# Stepwise substitutions in a minibinder against a DUF5133 protein

The target was a DUF5133 domain-containing protein from Streptomyces.

Target sequence: MTSVKLLPARSEVARHLRQYRAWERLLLAHPADRSVRMRFEDTAYTLCVLMGECKAREAADAAEQYLRPREARPSHTARAPHAATRRPQLSPSARAR

Starting binder sequence: SIVEEIFEFMKEMAKERPPTERRVKNAGKVILRILKELGDEELVKEFIKKAKEYLKEVEKEIRKRRRR

Computed backbone of the complex, before any changes:
């Protein structure tokens, strides 16, 4: 699984995390509404691409960590969503071309 | 190039959950804004070109599913 390092401004990350959470709440309140579900999935996809995580919950967790003040950083091996991973996926040698 | 890596990532996500055109367009606008802030006009042009190509692939997949 490959993450992209765009290093977005914190305001961009906060905006998209907020949109994701807002639509998540609406979906929980209206679980059968197809329009709400589509909008939620749109925000989830955008957040995934922004944070370089392919699962929405992981992308949201990464965004929360990205936005945390430095003093409150978790001590548990919580690295930037991509940089300290066990998988150097941006390596050119991993291309199947 | 970072543009190729972005679309490779999007294609990997599509293997489990194929995206809609709306979803790709929304994400593309955000990425484009970030790339413009980098100030590299060639990256922006490359991104726009590849995004148009990827959206055509997404549309083709949607049409295939509708024909069934």
């Amino acid at each position: 699984m490959t993450s992209v390092k765009l290093l977005p401004a914190r305001s961009e990350v906060a905006r998209h995390l907020r949109q994701y959470r807002a639509w998540e709440r609406l979906l929980l309140a209206h679980p059968a509404d197809r329009s709400v579900r589509m909008r939620f999935e749109d925000t989830a996809y955008t957040l995934c691409v922004l944070m370089g995580e392919c699962k929405a919950r992981e992308a949201a967790d990464a965004a929360e960590q990205y936005l945390r003040p430095r003093e409150a950083r978790p001590s548990h091996t919580a690295r930037a969503p991509h940089a300290a991973t066990r998988r150097p996926q941006l390596s050119p040698s991993a291309r199947a071309r | 190039s970072i543009v190729e890596e972005i679309f490779e990532f999007m294609k990997e996500m599509a293997k489990e959950r194929p995206p809609t055109e709306r979803r790709v367009k929304n994400a593309g606008k955000v990425i484009l804004r970030i790339l413009k802030e980098l100030g590299d006009e060639e990256l922006v042009k490359e991104f726009i070109k590849k995004a148009k190509e990827y959206l055509k692939e997404v549309e083709k997949e949607i049409r295939k599913r509708r024909r069934r």

All structures and changes in binding described here were computed, not measured.

## 1. F9->L/M10->S

The binder substitutions F9->L/M10->S left predicted affinity about the same, so the starting design remained the baseline. Leucine still lay against target G52, E53 and C54 but lacked phenylalanine's contacts with target T2, C48 and V49. Serine traded methionine's packing against target Y45 and V49 for a hydrogen bond to that tyrosine, which may have compensated.

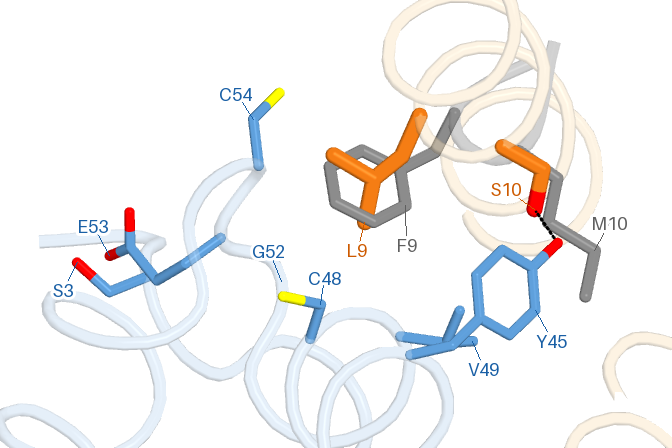
F9->L/M10->S beside target Y45, C48, V49 and G52 to C54, with old side chains gray, new ones orange and target residues blue. Only one of the repeated predictions is pictured each time, with dashes for its possible hydrogen bonds; the description keeps to bonds found in a majority of the models.

## 2. V24->D

With V24->D, predicted affinity fell, and the substitution was dropped. Valine, in the binder's second helix, had only grazed target Y45, whereas aspartate hydrogen-bonded to it. However, binder P19 left that ring and binder R23 lost its salt bridge to target E41, perhaps outweighing the new bond.

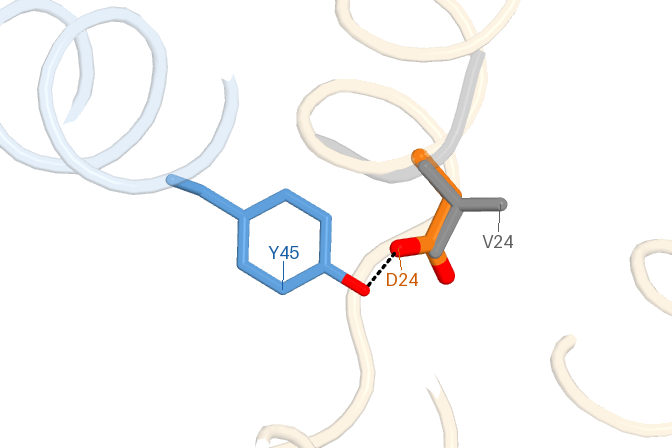
V24->D beside target Y45.

## 3. I6->W/T20->S

The modelled interface deteriorated with I6->W/T20->S, and the baseline stood. In the first helix, isoleucine had brushed target V4 and L6, while tryptophan reached target V49. Serine lost threonine's faint contact with target D42. Binder A27 also exchanged target T46 for V49, suggesting that the bulky ring rearranged nearby packing.

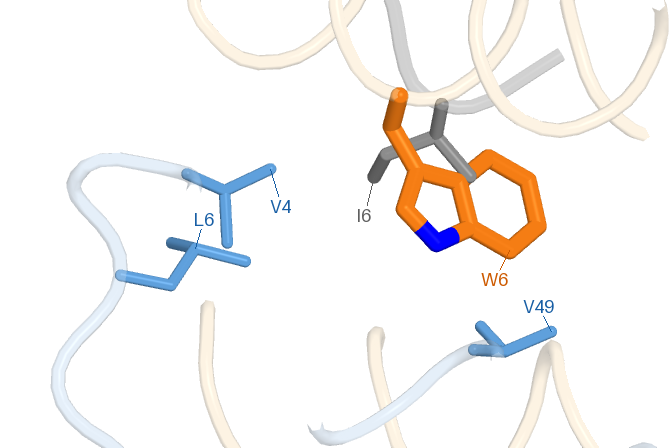
I6->W with target V4, L6 and V49.

## 4. M13->L/R23->Q

Predicted affinity rose with M13->L/R23->Q, which became the baseline. Leucine preserved methionine's contacts with target Y45, C48 and C54. Glutamine replaced arginine's salt bridges with hydrogen bonds to target D42 and the backbone of target E41, while staying against target Y45. Either these neutral bonds or the less flexible leucine could have supplied the gain.

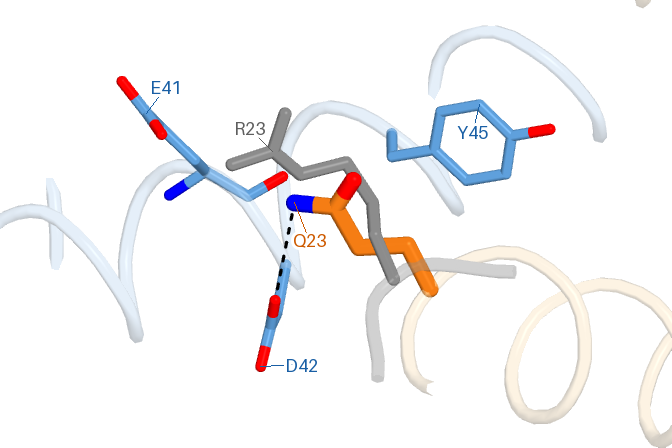
R23->Q with target E41, D42 and Y45.

## 5. R22->P/Q23->I/V30->E

After R22->P/Q23->I/V30->E, predicted affinity fell sharply, and all three were discarded. Proline removed the salt bridge to target D42, and isoleucine could not make glutamine's hydrogen bonds. Glutamate sat more closely against target H16 and T46 than valine had, but brought negative charge near target E12. Each change plausibly suited the acidic surface less well.

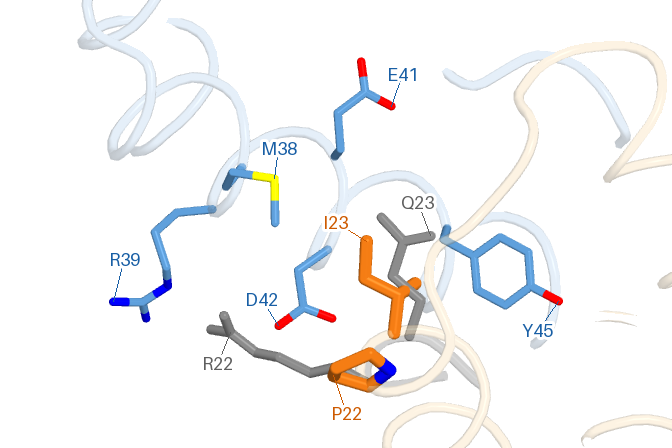
R22->P/Q23->I facing target M38, R39, E41, D42 and Y45.

## 6. E37->R

E37->R increased predicted affinity and was carried forward. Glutamate had made no lasting target contact, and arginine only skimmed target A9, while binder R22 gained packing against target M38. These contacts hardly explained the gain, though reversing the charge in the neighbourhood of target E12 may have helped.

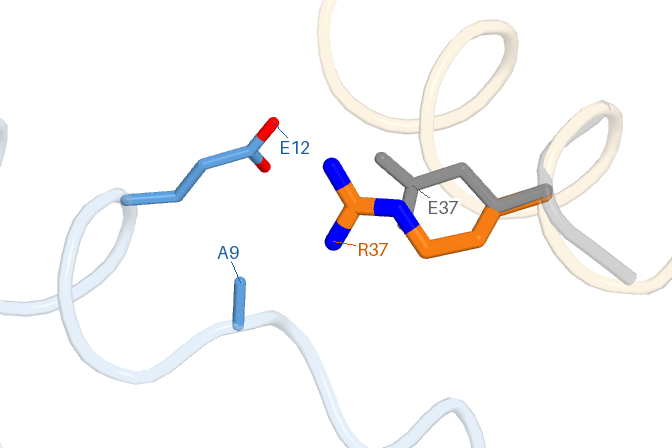
E37->R near target A9 and E12.

## 7. F9->K/L13->Y/P19->L

The modelled interface deteriorated greatly under F9->K/L13->Y/P19->L, and none was kept. Lysine only brushed the target patch around G52 and C54 that phenylalanine had covered. Tyrosine lost leucine's contact with target C54, while binder L19 still met target Y45. Putting a charge in place of a well-packed ring was a likely cost.

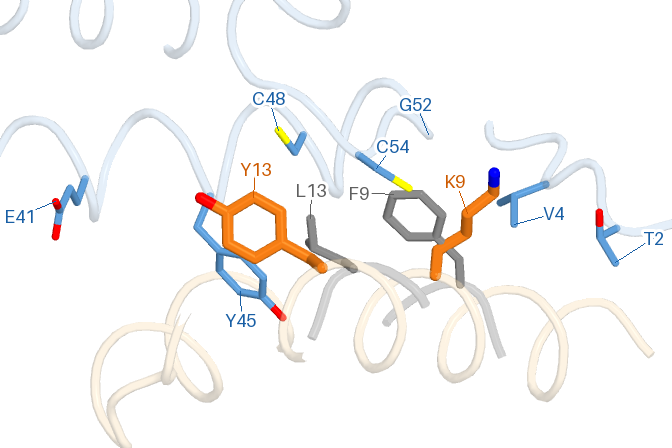
F9->K/L13->Y with target Y45, C48, G52 and C54.

## 8. L13->W/A27->L/R33->H

L13->W/A27->L/R33->H brought a large decrease in predicted affinity and was set aside. Tryptophan touched the same target residues as leucine, and binder L27 added target T46, but binder I31 lost target V49, possibly through crowding. Histidine also reduced the salt bridge with target E12 to a hydrogen bond.

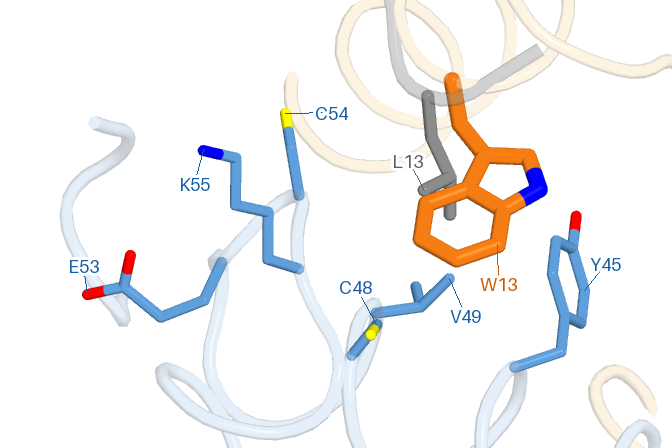
L13->W among target Y45, C48, V49 and C54.

## 9. R17->M/I34->E/R68->Q

With R17->M/I34->E/R68->Q, the modelled interface improved, giving a new baseline. In the binder's loop, methionine exchanged a salt bridge to target E41 for packing against target Y45. Glutamate retained isoleucine's contacts with target L6 and P8 and hydrogen-bonded to the backbone of target A9, despite the like charge of target E12 nearby. Binder L35 also reached target L6. Position 68 stayed off the interface and probably mattered least.

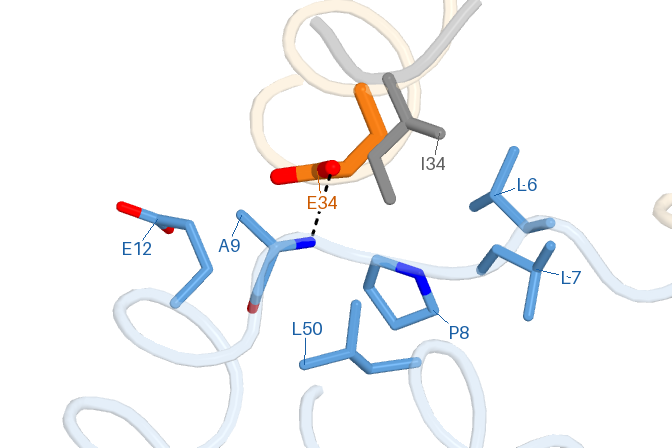
I34->E beside target L6, P8, A9 and E12.

## 10. L13->F/R33->F/L35->P

Predicted affinity fell steeply with L13->F/R33->F/L35->P, so the baseline held. Binder F13 added contact with target V49, but F33 forfeited the salt bridge to target E12 and P35 lost target L6. The binder shifted, separating its M17 from target Y45 and breaking the bond from its E34 to target A9. Proline, lacking a backbone NH, may have distorted the second helix.

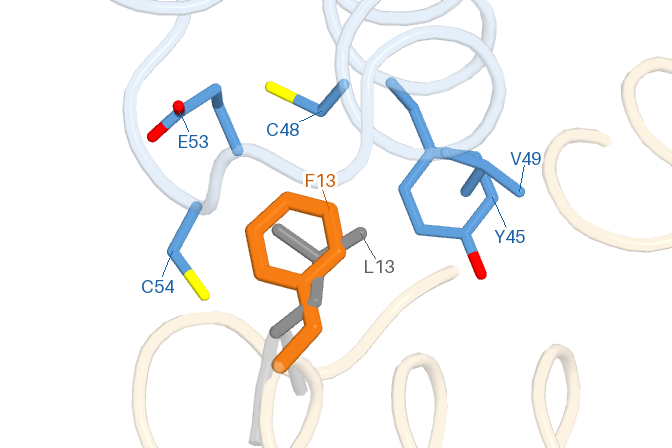
L13->F with target Y45, C48, V49 and C54.

## 11. N26->G

N26->G made little difference to predicted affinity and was not retained. Asparagine had lightly touched target D42 and T46, and glycine remained just within reach of the latter. This second-helix side chain apparently contributed little.

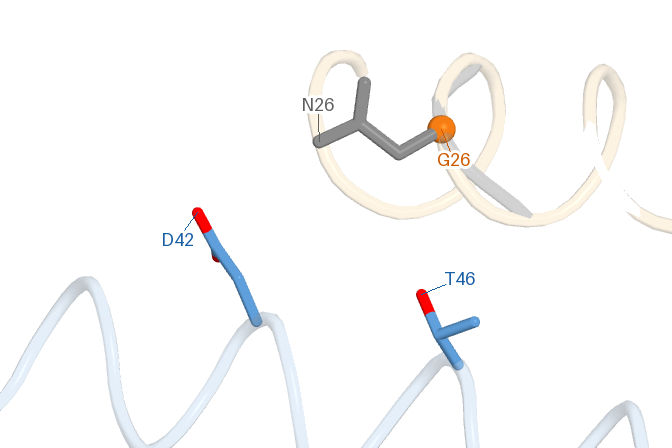
N26->G near target D42 and T46.

## 12. I2->G

Predicted affinity held steady after I2->G, and the baseline was unchanged. Glycine gave up isoleucine's packing against target K5 and L6, while binder M10 settled against target Y45. The contacts at the tip of the first helix seemed dispensable.

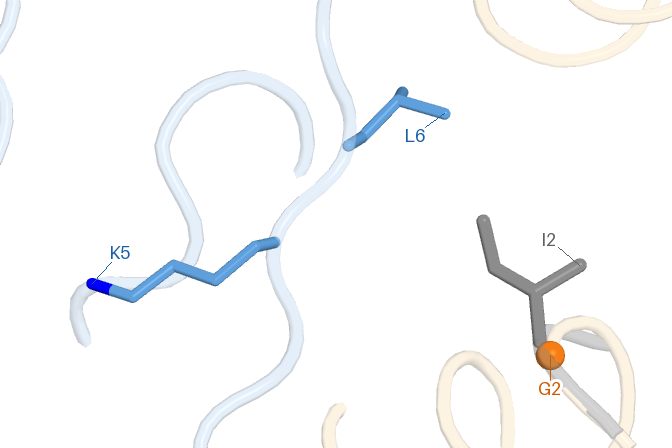
I2->G beside target K5 and L6.

## 13. I2->L/E34->Q

The modelled interface neither improved nor deteriorated appreciably with I2->L/E34->Q, which was not adopted. Leucine lost target L6 and kept only slight contact with target K5. Glutamine preserved glutamate's packing and its bond to the backbone of target A9, suggesting that this position did not need a negative charge.

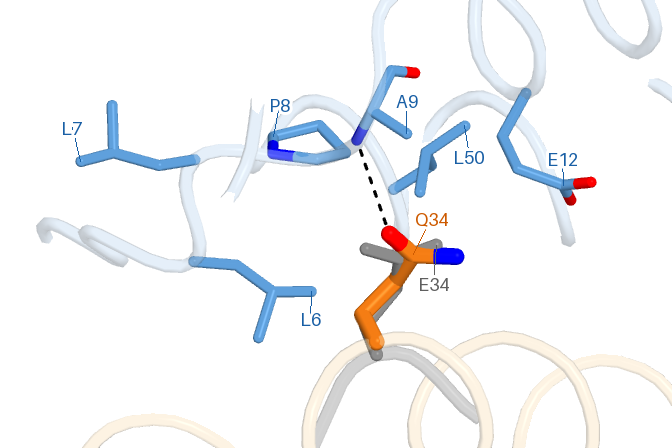
E34->Q with target L6, P8, A9 and E12.

## 14. V30->A

V30->A left predicted affinity essentially level, and valine stayed. Alanine contacted target L50 instead of H16, binder M10 gained target V49, and binder L35 lost target L6. These small exchanges may have cancelled out.

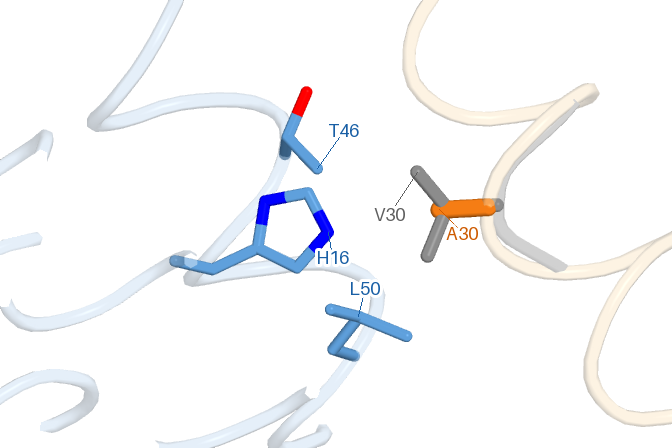
V30->A among target H16, T46 and L50.

## 15. M10->I/E34->F

Predicted affinity decreased with M10->I/E34->F, and the pair was rejected. Binder position 10 remained marginal to the interface. Phenylalanine kept target L6 but lost target P8 and the hydrogen bond to target A9. Those losses may have outweighed a new bond from binder R37 to the backbone of target L7.

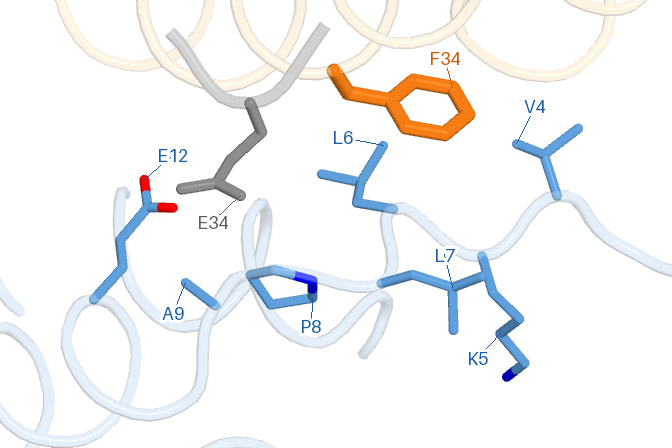
E34->F along target V4 to A9, with target E12.

## 16. I2->L/V30->A/K49->R

Combining I2->L/V30->A/K49->R produced no clear change in predicted affinity, so the baseline remained. Leucine kept target K5 but not L6, and alanine again swapped target H16 for L50. Neither lysine nor arginine at position 49, in the binder's third helix, made lasting contact with the target.

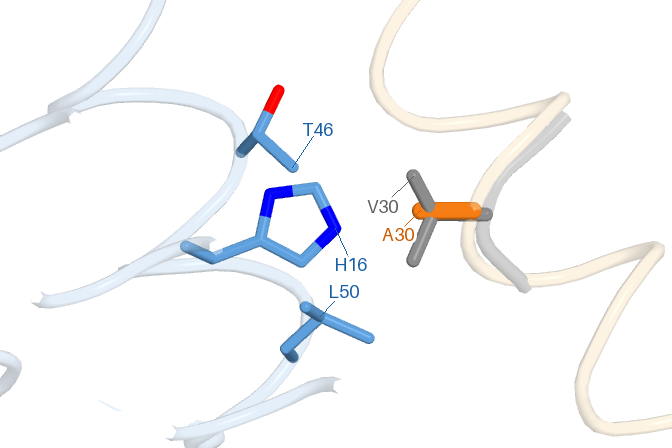
V30->A with target H16, T46 and L50.

## What the predictions favored

The best design came from step 9 and carried M13->L/R17->M/R23->Q/I34->E/E37->R/R68->Q. Its predicted affinity was far above that of the start, and its interface was modelled with confidence.

Final binder sequence: SIVEEIFEFMKELAKEMPPTERQVKNAGKVILRELKRLGDEELVKEFIKKAKEYLKEVEKEIRKRRRQ

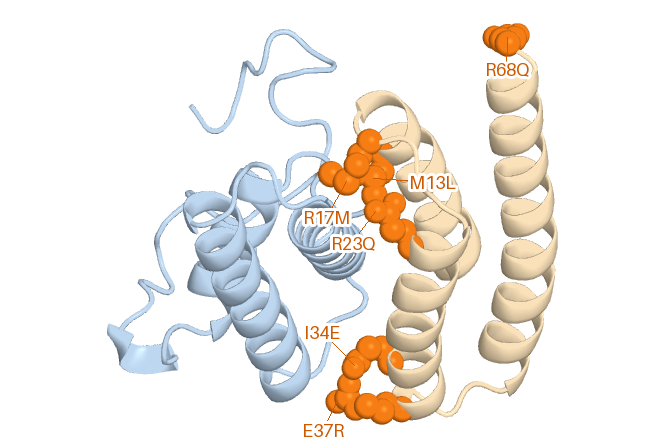
The final complex, with the target pale blue, the binder pale orange and side chains differing from the start as orange spheres.

The predictions favored nonpolar coverage of target Y45, C48, V49 and C54, supplied by binder F9, L13, M17, P19, A27 and I31. Around this core, they favored polar partners for the target's acids: binder R22 and Q23 for target D42, and binder R33 for target E12. At binder position 34, glutamate or glutamine could both pack against the target's loop and bond to its backbone. Arginine at binder position 37 was the only gain isolated by a single substitution, while positions 2, 26 and 30 tolerated smaller residues.

The predictions disfavored binders with aromatics at position 13 or 34, tryptophan at 6, lysine at 9, acids at 24 or 30, proline in the second helix, or no salt bridge from 22 or 33. Apart from V24->D, these changes came with others, so their individual costs remained uncertain.